The target is an ArsR family transcriptional regulator from Micrococcaceae, possibly just one domain of the protein. Its binding site spans several helices, neighbouring loops and a little of a strand.

Target sequence: MPKKVRPVDPEWSQDLDAALVAYGTAVRMQILRHLRIKGPSMRYQIAESTGISQSVLVQSLGKLESVGVIEANLPASERSTRALTYSLNRPRAEHLLRLVQKYVHGRGEMPPVPQGQAEIPK

The starting binder is an antibody Fv: VH: EVQLVQSGPEVKKPGASIKVSCRASGYTDGYFDLTWVRQAPGQGLEWMGWIYLKPGVTNSAQKFQGRVTMTTDTSTSTAYMEVRSLRSDDTAVYYCARNDYYYSDDDWKSYWGQGTLVTVSS VL: DIVMTQSPLSLPVTLGQPASISCRSSRGLELDEDVDILNWFQQRPGQSPRRLIHNANKRDSGVPDRFSGSGSRTDFTLKISRVEAEDVGVYYCMQDIQQPYTFGQGTKVEIK

Predicted structure:
Amino acid sequence: MPKKVRPVDPEWSQDLDAALVAYGTAVRMQILRHLRIKGPSMRYQIAESTGISQSVLVQSLGKLESVGVIEANLPASERSTRALTYSLNRPRAEHLLRLVQKYVHGRGEMPPVPQGQAEIPK
Amino acid sequence: EVQLVQSGPEVKKPGASIKVSCRASGYTDGYFDLTWVRQAPGQGLEWMGWIYLKPGVTNSAQKFQGRVTMTTDTSTSTAYMEVRSLRSDDTAVYYCARNDYYYSDDDWKSYWGQGTLVTVSS
Amino acid sequence: DIVMTQSPLSLPVTLGQPASISCRSSRGLELDEDVDILNWFQQRPGQSPRRLIHNANKRDSGVPDRFSGSGSRTDFTLKISRVEAEDVGVYYCMQDIQQPYTFGQGTKVEIK
């Protein structure tokens, strides 16, 4: 598979690439949401909750683990023989979200809430 | 080393039920899914559903909901699939299959039972 | 339901020559830019099916390297670089991205 072209922006960190992996698809966001709400889970619990197929789950969990936003309770060499549970690495997941927000809004400032957004348009 | 051994062939009349067994032997801790697939004589393959052997969570294709029940006996590492209200077009070889998923793509493997011929005739 | 369409349905081959089987899906099977959820199975005469390829182009453990998969999105190909006598049988593509999981019609490979 061809590699993605990395942006030529000095503000674009390697962790922004990781954030796109973690949050760049509905499936991966649904998995992260499940783990945030339900806590550590086996693959079948994630499948039952989300409706995601087993093949898609295996691939998606692998990608999420590769960027560190989830953790498995067993090392890779032991996974074919034991119950495998995934948990959210919340500090890592939150860090990646903050980097996305900072990048999109520019250099770390949050835009103010517009004064007229709560008003009925005239 | 994983083997799936299914129950023997059966002949049934329309309206009867059949319960096909699939016993997993070799190394297993029961944390895997089994897939049920059938094949009418001279025809292709049709997915019926899956069961996570431990703790017995199941999902069946909508076509079979209401007629198919999948169960497990974890003490014998055996899965069962029952098809009720048999019709002549349920005549098929019924297979169970196990998919092992690993972190490394190089280790993926599938195991299939020998098949169970069910003949539905008057 | 995702319809999987194979061609050809019958493929007579000469021993030692390449063979190629096409599979087309009615919708994209891509999970992301680099993974397509597409499987290839082989069923030798009188035997149970056997998975050869997962994720469109990854060989299962123990599958000879003369088998290769390619393609993406909706168009996929299984190739046998040099057909051997043991390769006779029916080959099925199968998607398991969305229930119900569905197979192609099968391609019967036989020696001329």

Residues are numbered sequentially along each chain, without an antibody numbering scheme. All structures and effects on binding come from a computer model's assessment of the interface, and none is measured. Each mutant is made from, and compared with, the best design so far, called the reference.

## Mutant 1

Q: What do heavy-chain Y52D and light-chain V35L do?

A: Predicted affinity falls. Originally, Y52 in CDR-H2 rests against target Y44, and V35 in CDR-L1 against target Q59. The mutant cannot be placed reliably, so its contacts are unknown, but trading a ring for a small acid may cost packing.

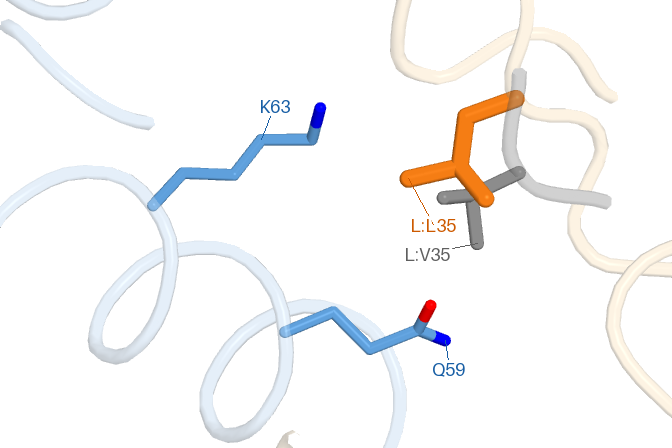
Light-chain V35L near target Q59 and K63, with the old side chain gray, the new one orange and target residues blue. These views use one predicted model apiece and draw its polar contacts as dashes; some don't hold up in repeat predictions, and the text doesn't count them.

## Mutant 2

Q: How does light-chain N55S fare?

A: It is predicted to be harmless. In this CDR-L2 position, serine and asparagine both hydrogen-bond to target Q59, so the smaller polar group seems to do the same job. The reference stays.

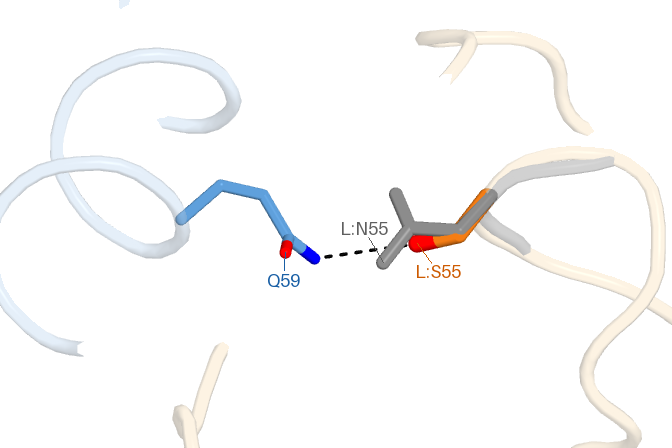
Light-chain N55S beside target Q59.

## Mutant 3

Q: What about heavy-chain Y52V with light-chain D34E?

A: The pair is expected to reduce affinity. Valine removes the ring beside target Y44, while glutamate lengthens a CDR-L1 acid that touches target M1 and forms a salt bridge with target K63. No dependable binding arrangement emerges, and either mutation could be responsible.

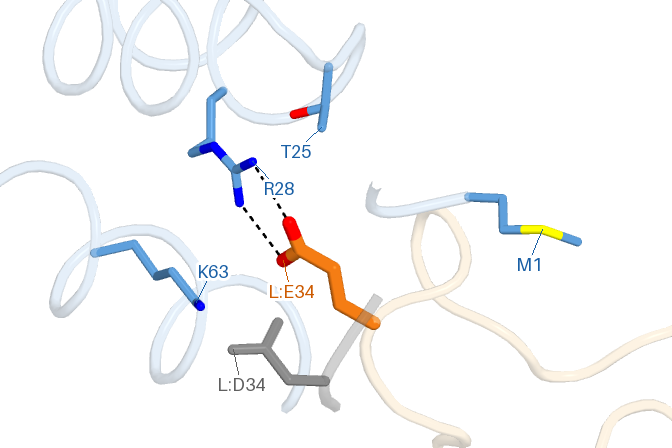
Light-chain D34E with target M1, T25, R28 and K63.

## Mutant 4

Q: What happens with heavy-chain Y52F alone?

A: It is predicted to be tolerated, and the reference is unchanged. Phenylalanine still lies against target Y44 and also reaches target M42, suggesting that the tyrosine hydroxyl is dispensable.

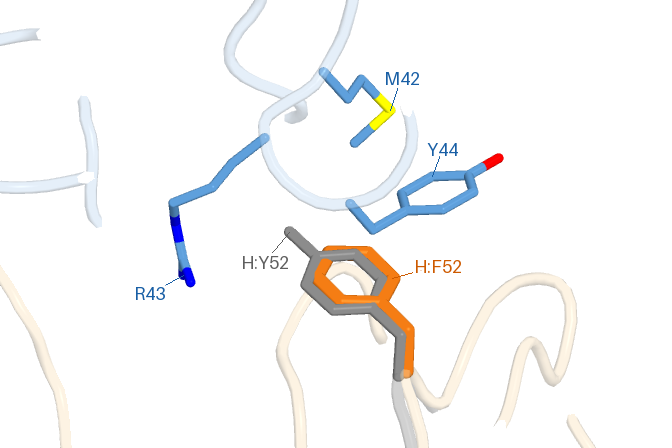
Heavy-chain Y52F with target M42, R43 and Y44.

## Mutant 5

Q: How do heavy-chain Y31M and K54F fare with light-chain I37H?

A: Together they are predicted to be damaging. In the reference, Y31 in CDR-H1 packs against target M42 and A83. K54 in CDR-H2 only grazes target Y44, as I37 in CDR-L1 does target S55, V56 and Q59. The mutant's placement is too uncertain to reveal a cause.

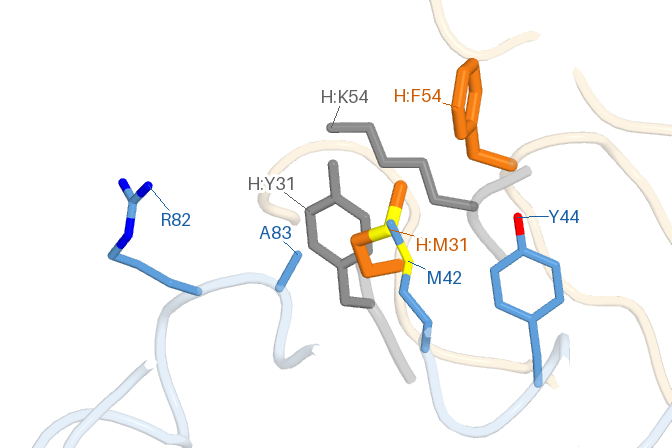
Heavy-chain Y31M and K54F with target M42, Y44, R82 and A83.

## Mutant 6

Q: What does heavy-chain D33E do?

A: Predicted affinity rises, making this the new reference. The CDR-H1 aspartate hardly reaches target R43 and Q54, whereas glutamate, one carbon longer, packs against Q54. In CDR-H3, the Y102 backbone gains a hydrogen bond to target Q59 and Y103 meets target K63. The extra reach may help settle the interface, although heavy-chain Y102 leaves target S80 and light-chain V35 loosens from target Q59.

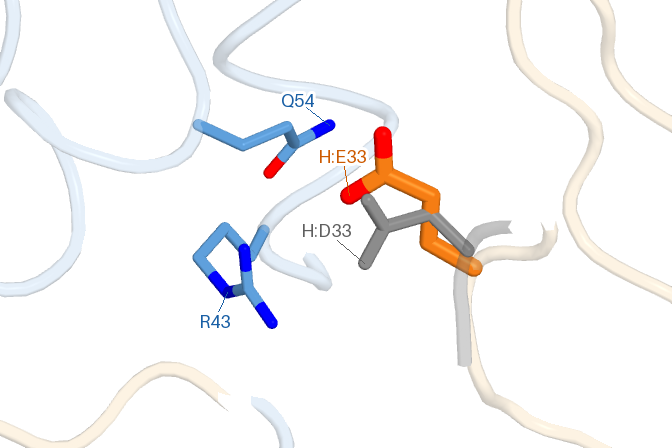
Heavy-chain D33E with target R43 and Q54.

## Mutant 7

Q: What follows from light-chain E33T and V35Y?

A: They are predicted to be harmful. T33 in CDR-L1 loses a faint contact with target K4. Y35 hydrogen-bonds to target Q59 and packs against it and target K63, but heavy-chain Y102 and Y103 lose their contacts there. The bulky ring may be displacing CDR-H3.

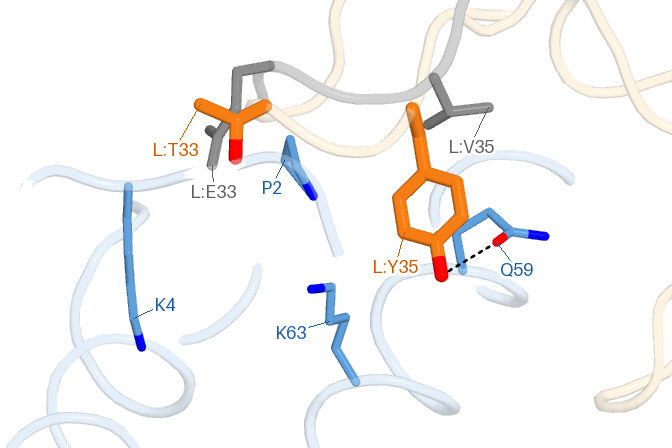
Light-chain E33T and V35Y with target P2, K4, Q59 and K63.

## Mutant 8

Q: And heavy-chain T28I with light-chain V35T?

A: Predicted affinity drops. I28 in CDR-H1 gives up a marginal contact with target T81, while T35 packs more closely against target Q59. Heavy-chain W50 and Y52 also gain contacts with target Q54 and R43, respectively, so the contacts leave the decline unexplained.

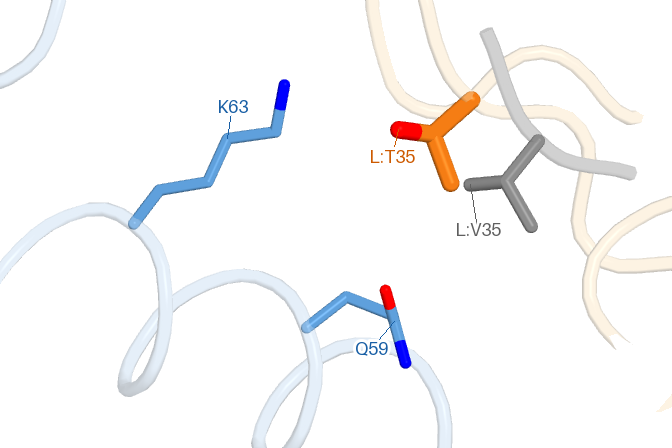
Light-chain V35T with target Q59 and K63.

## Mutant 9

Q: How does heavy-chain Y52F combine with heavy-chain P55F?

A: The pair is predicted to be advantageous and joins the reference. Both CDR-H2 positions still contact target Y44, with F52 exchanging target Q54 for M42. Heavy-chain E33 gains a hydrogen bond to target Q54 and heavy-chain W50 meets target A47, though heavy-chain D29 loses its bond to the target R82 backbone. Since Y52F alone was neutral in an earlier reference, the added ring at 55 plausibly helps.

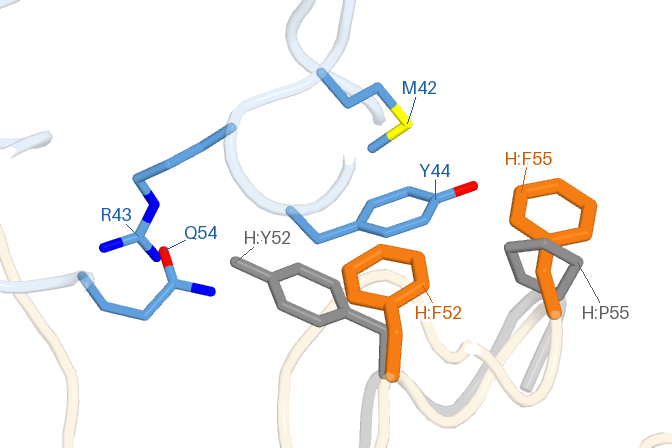
Heavy-chain Y52F and P55F with target M42, R43, Y44 and Q54.

## Mutant 10

Q: What do heavy-chain Y31R and light-chain L31I and Y101R do?

A: Predicted affinity falls sharply. The original residues pack against the target: Y31 at M42 and A83, L31 in CDR-L1 at V56 and Q59, and Y101 in CDR-L3 at S53. The model finds no convincing fit for the mutant. Arginines may suit this arginine-rich site poorly, but no mutation is isolated.

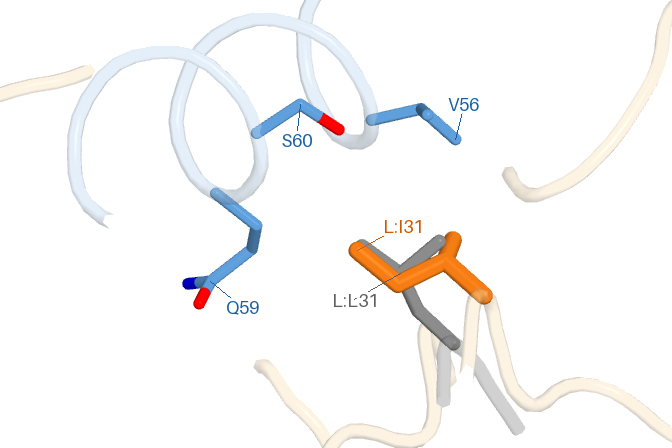
Light-chain L31I with target V56, Q59 and S60.

## Mutant 11

Q: What about heavy-chain Y103E with light-chain V35T and N55W?

A: This set is expected to enhance affinity and is carried forward. The binder shifts, and position 103 trades packing at target Q59, G62 and K63 for a salt bridge to target R79 and a hydrogen bond to target Y86.

Light-chain positions 35 and 55 previously only brushed target Q59. Now T35 hydrogen-bonds to it, while W55 covers target V58 and Q59 and hydrogen-bonds to target S55, including its backbone. The heavy-chain Y101 backbone also bonds to target R43. These gains apparently outweigh losses that include salt bridges from heavy-chain E33 to target R43 and from light-chain D32 to target K63. The credit belongs to the set.

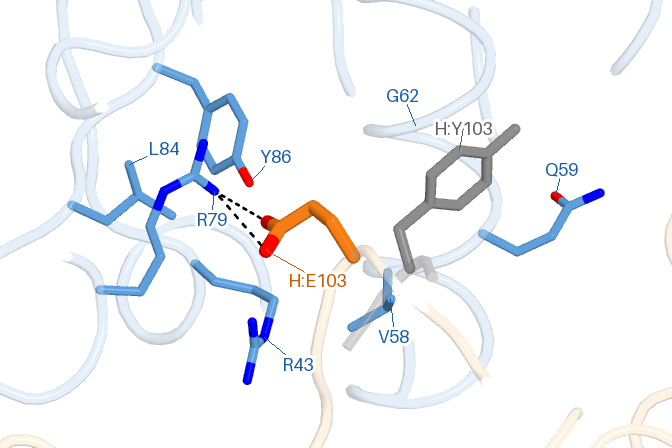
Heavy-chain Y103E with target R43, V58, Q59, G62, R79, L84 and Y86.

## Mutant 12

Q: How do heavy-chain Y101L and W108Q fare with light-chain T35H?

A: They are expected to reduce affinity. In CDR-H3, L101 keeps target S55 but loses target R43, Q54 and V58, and Q108 gives up the tryptophan's packing at target S55 and V58. H35 bonds to target Q59 through its backbone, while light-chain L31 and D32 lose hold of that residue. Thinner coverage of this helix may explain the result.

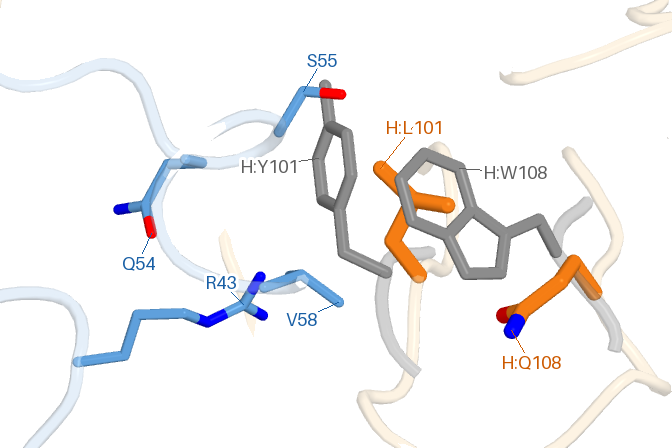
Heavy-chain Y101L and W108Q with target R43, Q54, S55 and V58.

## Mutant 13

Q: What does light-chain D32S do?

A: It is predicted to be harmful. The CDR-L1 aspartate forms a salt bridge with target R28 and a hydrogen bond with target Q59, whereas serine only hydrogen-bonds to R28. Light-chain L31 also leaves target V27, and light-chain W55 loses its bond to the target S55 backbone. This single mutation suggests that the acid helps anchor the light chain.

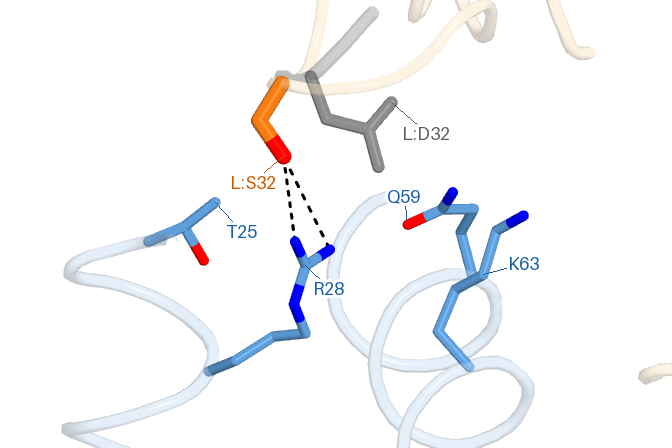
Light-chain D32S with target T25, R28, Q59 and K63.

## Mutant 14

Q: What follows from heavy-chain Y102G and D106E?

A: They are predicted to be helpful and enter the reference. Both lie in CDR-H3. Y102 only skims target V58, G102 skims target R43 and V58, and neither acid at 106 holds a lasting contact. Heavy-chain E33 and E103 even lose contacts with target Q54 and Y86, respectively. The contacts do not explain the gain, though glycine might relax the loop.

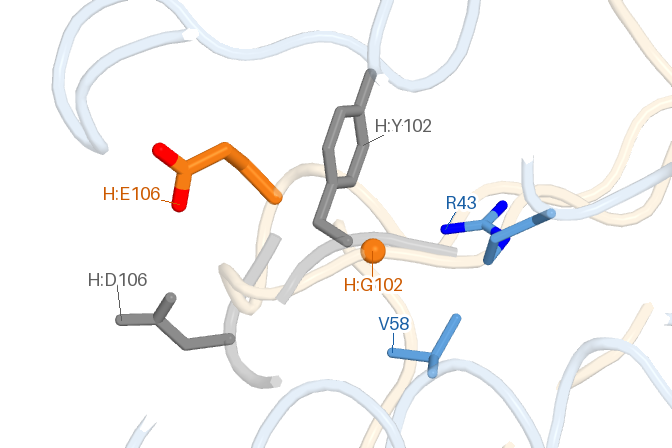
Heavy-chain Y102G and D106E with target R43 and V58.

## Mutant 15

Q: What happens with heavy-chain Y27D and Y101A?

A: Predicted affinity is little changed, so neither is kept. Position 27 in CDR-H1 makes no stable target contact either way. A101 loses packing at target Q54 and S55 but retains the backbone hydrogen bond to target R43, which may matter more than the ring.

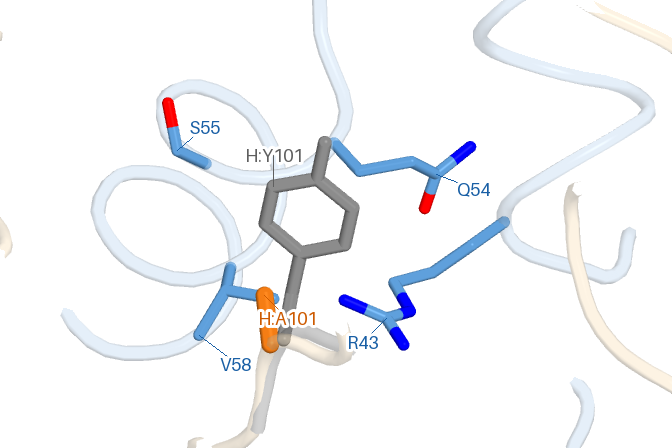
Heavy-chain Y101A with target R43, Q54, S55 and V58.

## Mutant 16

Q: And heavy-chain F55A with light-chain Y101Q?

A: The pair is predicted to be damaging. A55 still touches target Y44, but offers less surface, and Q101 scarcely reaches target S53, where the tyrosine packed. Hydrogen bonds from heavy-chain Y101 to target R43 and from light-chain W55 to the target S55 backbone disappear. Losing either ring could loosen the fit.

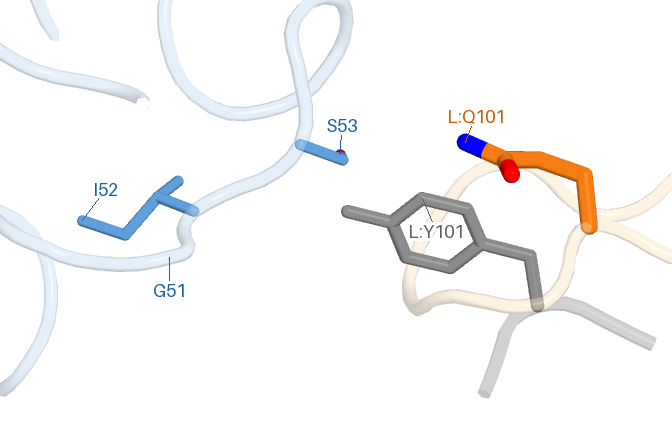
Light-chain Y101Q with target G51, I52 and S53.

## Mutant 17

Q: What do heavy-chain Y31F and F52K do?

A: They are expected to reduce affinity greatly. F31 keeps target M42 and R82 and adds A83, and K52 still lies against target Y44. However, heavy-chain W50 leaves target A47, and heavy-chain E103 switches its salt bridge from target R79 to R43. A positive charge replacing a ring is the likelier cause, though it is not tested alone.

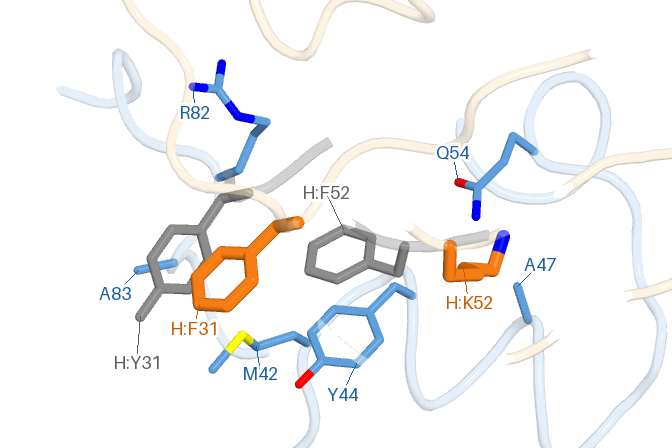
Heavy-chain Y31F and F52K with target M42, Y44, A47, Q54, R82 and A83.

## What the target wants

The best design is mutant 14, with a confidently modelled interface and far higher predicted affinity than the start. It carries heavy-chain D33E, Y52F, P55F, Y102G, Y103E and D106E, plus light-chain V35T and N55W.

Final sequence: VH: EVQLVQSGPEVKKPGASIKVSCRASGYTDGYFELTWVRQAPGQGLEWMGWIFLKFGVTNSAQKFQGRVTMTTDTSTSTAYMEVRSLRSDDTAVYYCARNDYGESDEDWKSYWGQGTLVTVSS VL: DIVMTQSPLSLPVTLGQPASISCRSSRGLELDEDTDILNWFQQRPGQSPRRLIHWANKRDSGVPDRFSGSGSRTDFTLKISRVEAEDVGVYYCMQDIQQPYTFGQGTKVEIK

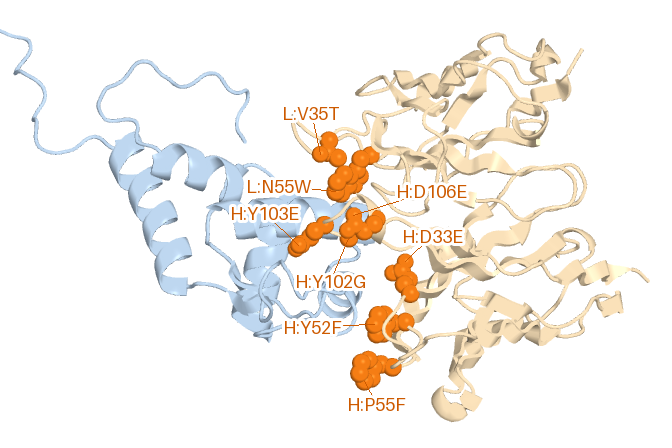
The final complex, with the target pale blue, the binder pale orange and side chains that differ from the start as orange spheres.

The predictions favor aromatic rings at heavy-chain 52 and 55 against target Y44, with heavy-chain Y31 at target M42 and R82 and light-chain Y101 at target S53. Along the target helix from S55 to Q59, they favor packing mixed with hydrogen bonds, supplied by light-chain L31, T35 and W55.

Acids meet the target's basic residues: light-chain D32 at R28, light-chain D34 at K63, heavy-chain D29 at R82 and heavy-chain E103 at R79, although E103 also lies near the like-charged target E65. Of these, only D32 is tested alone. Glutamate is favored over aspartate at heavy-chain 33, while heavy-chain 101 can be small, apparently provided its backbone still bonds to target R43.

The predictions argue against removing the acid at light-chain 32. More tentatively, because these mutations come in groups, they disfavor non-aromatic residues at heavy-chain 52, larger side chains at light-chain 35 and new positive charges at the interface.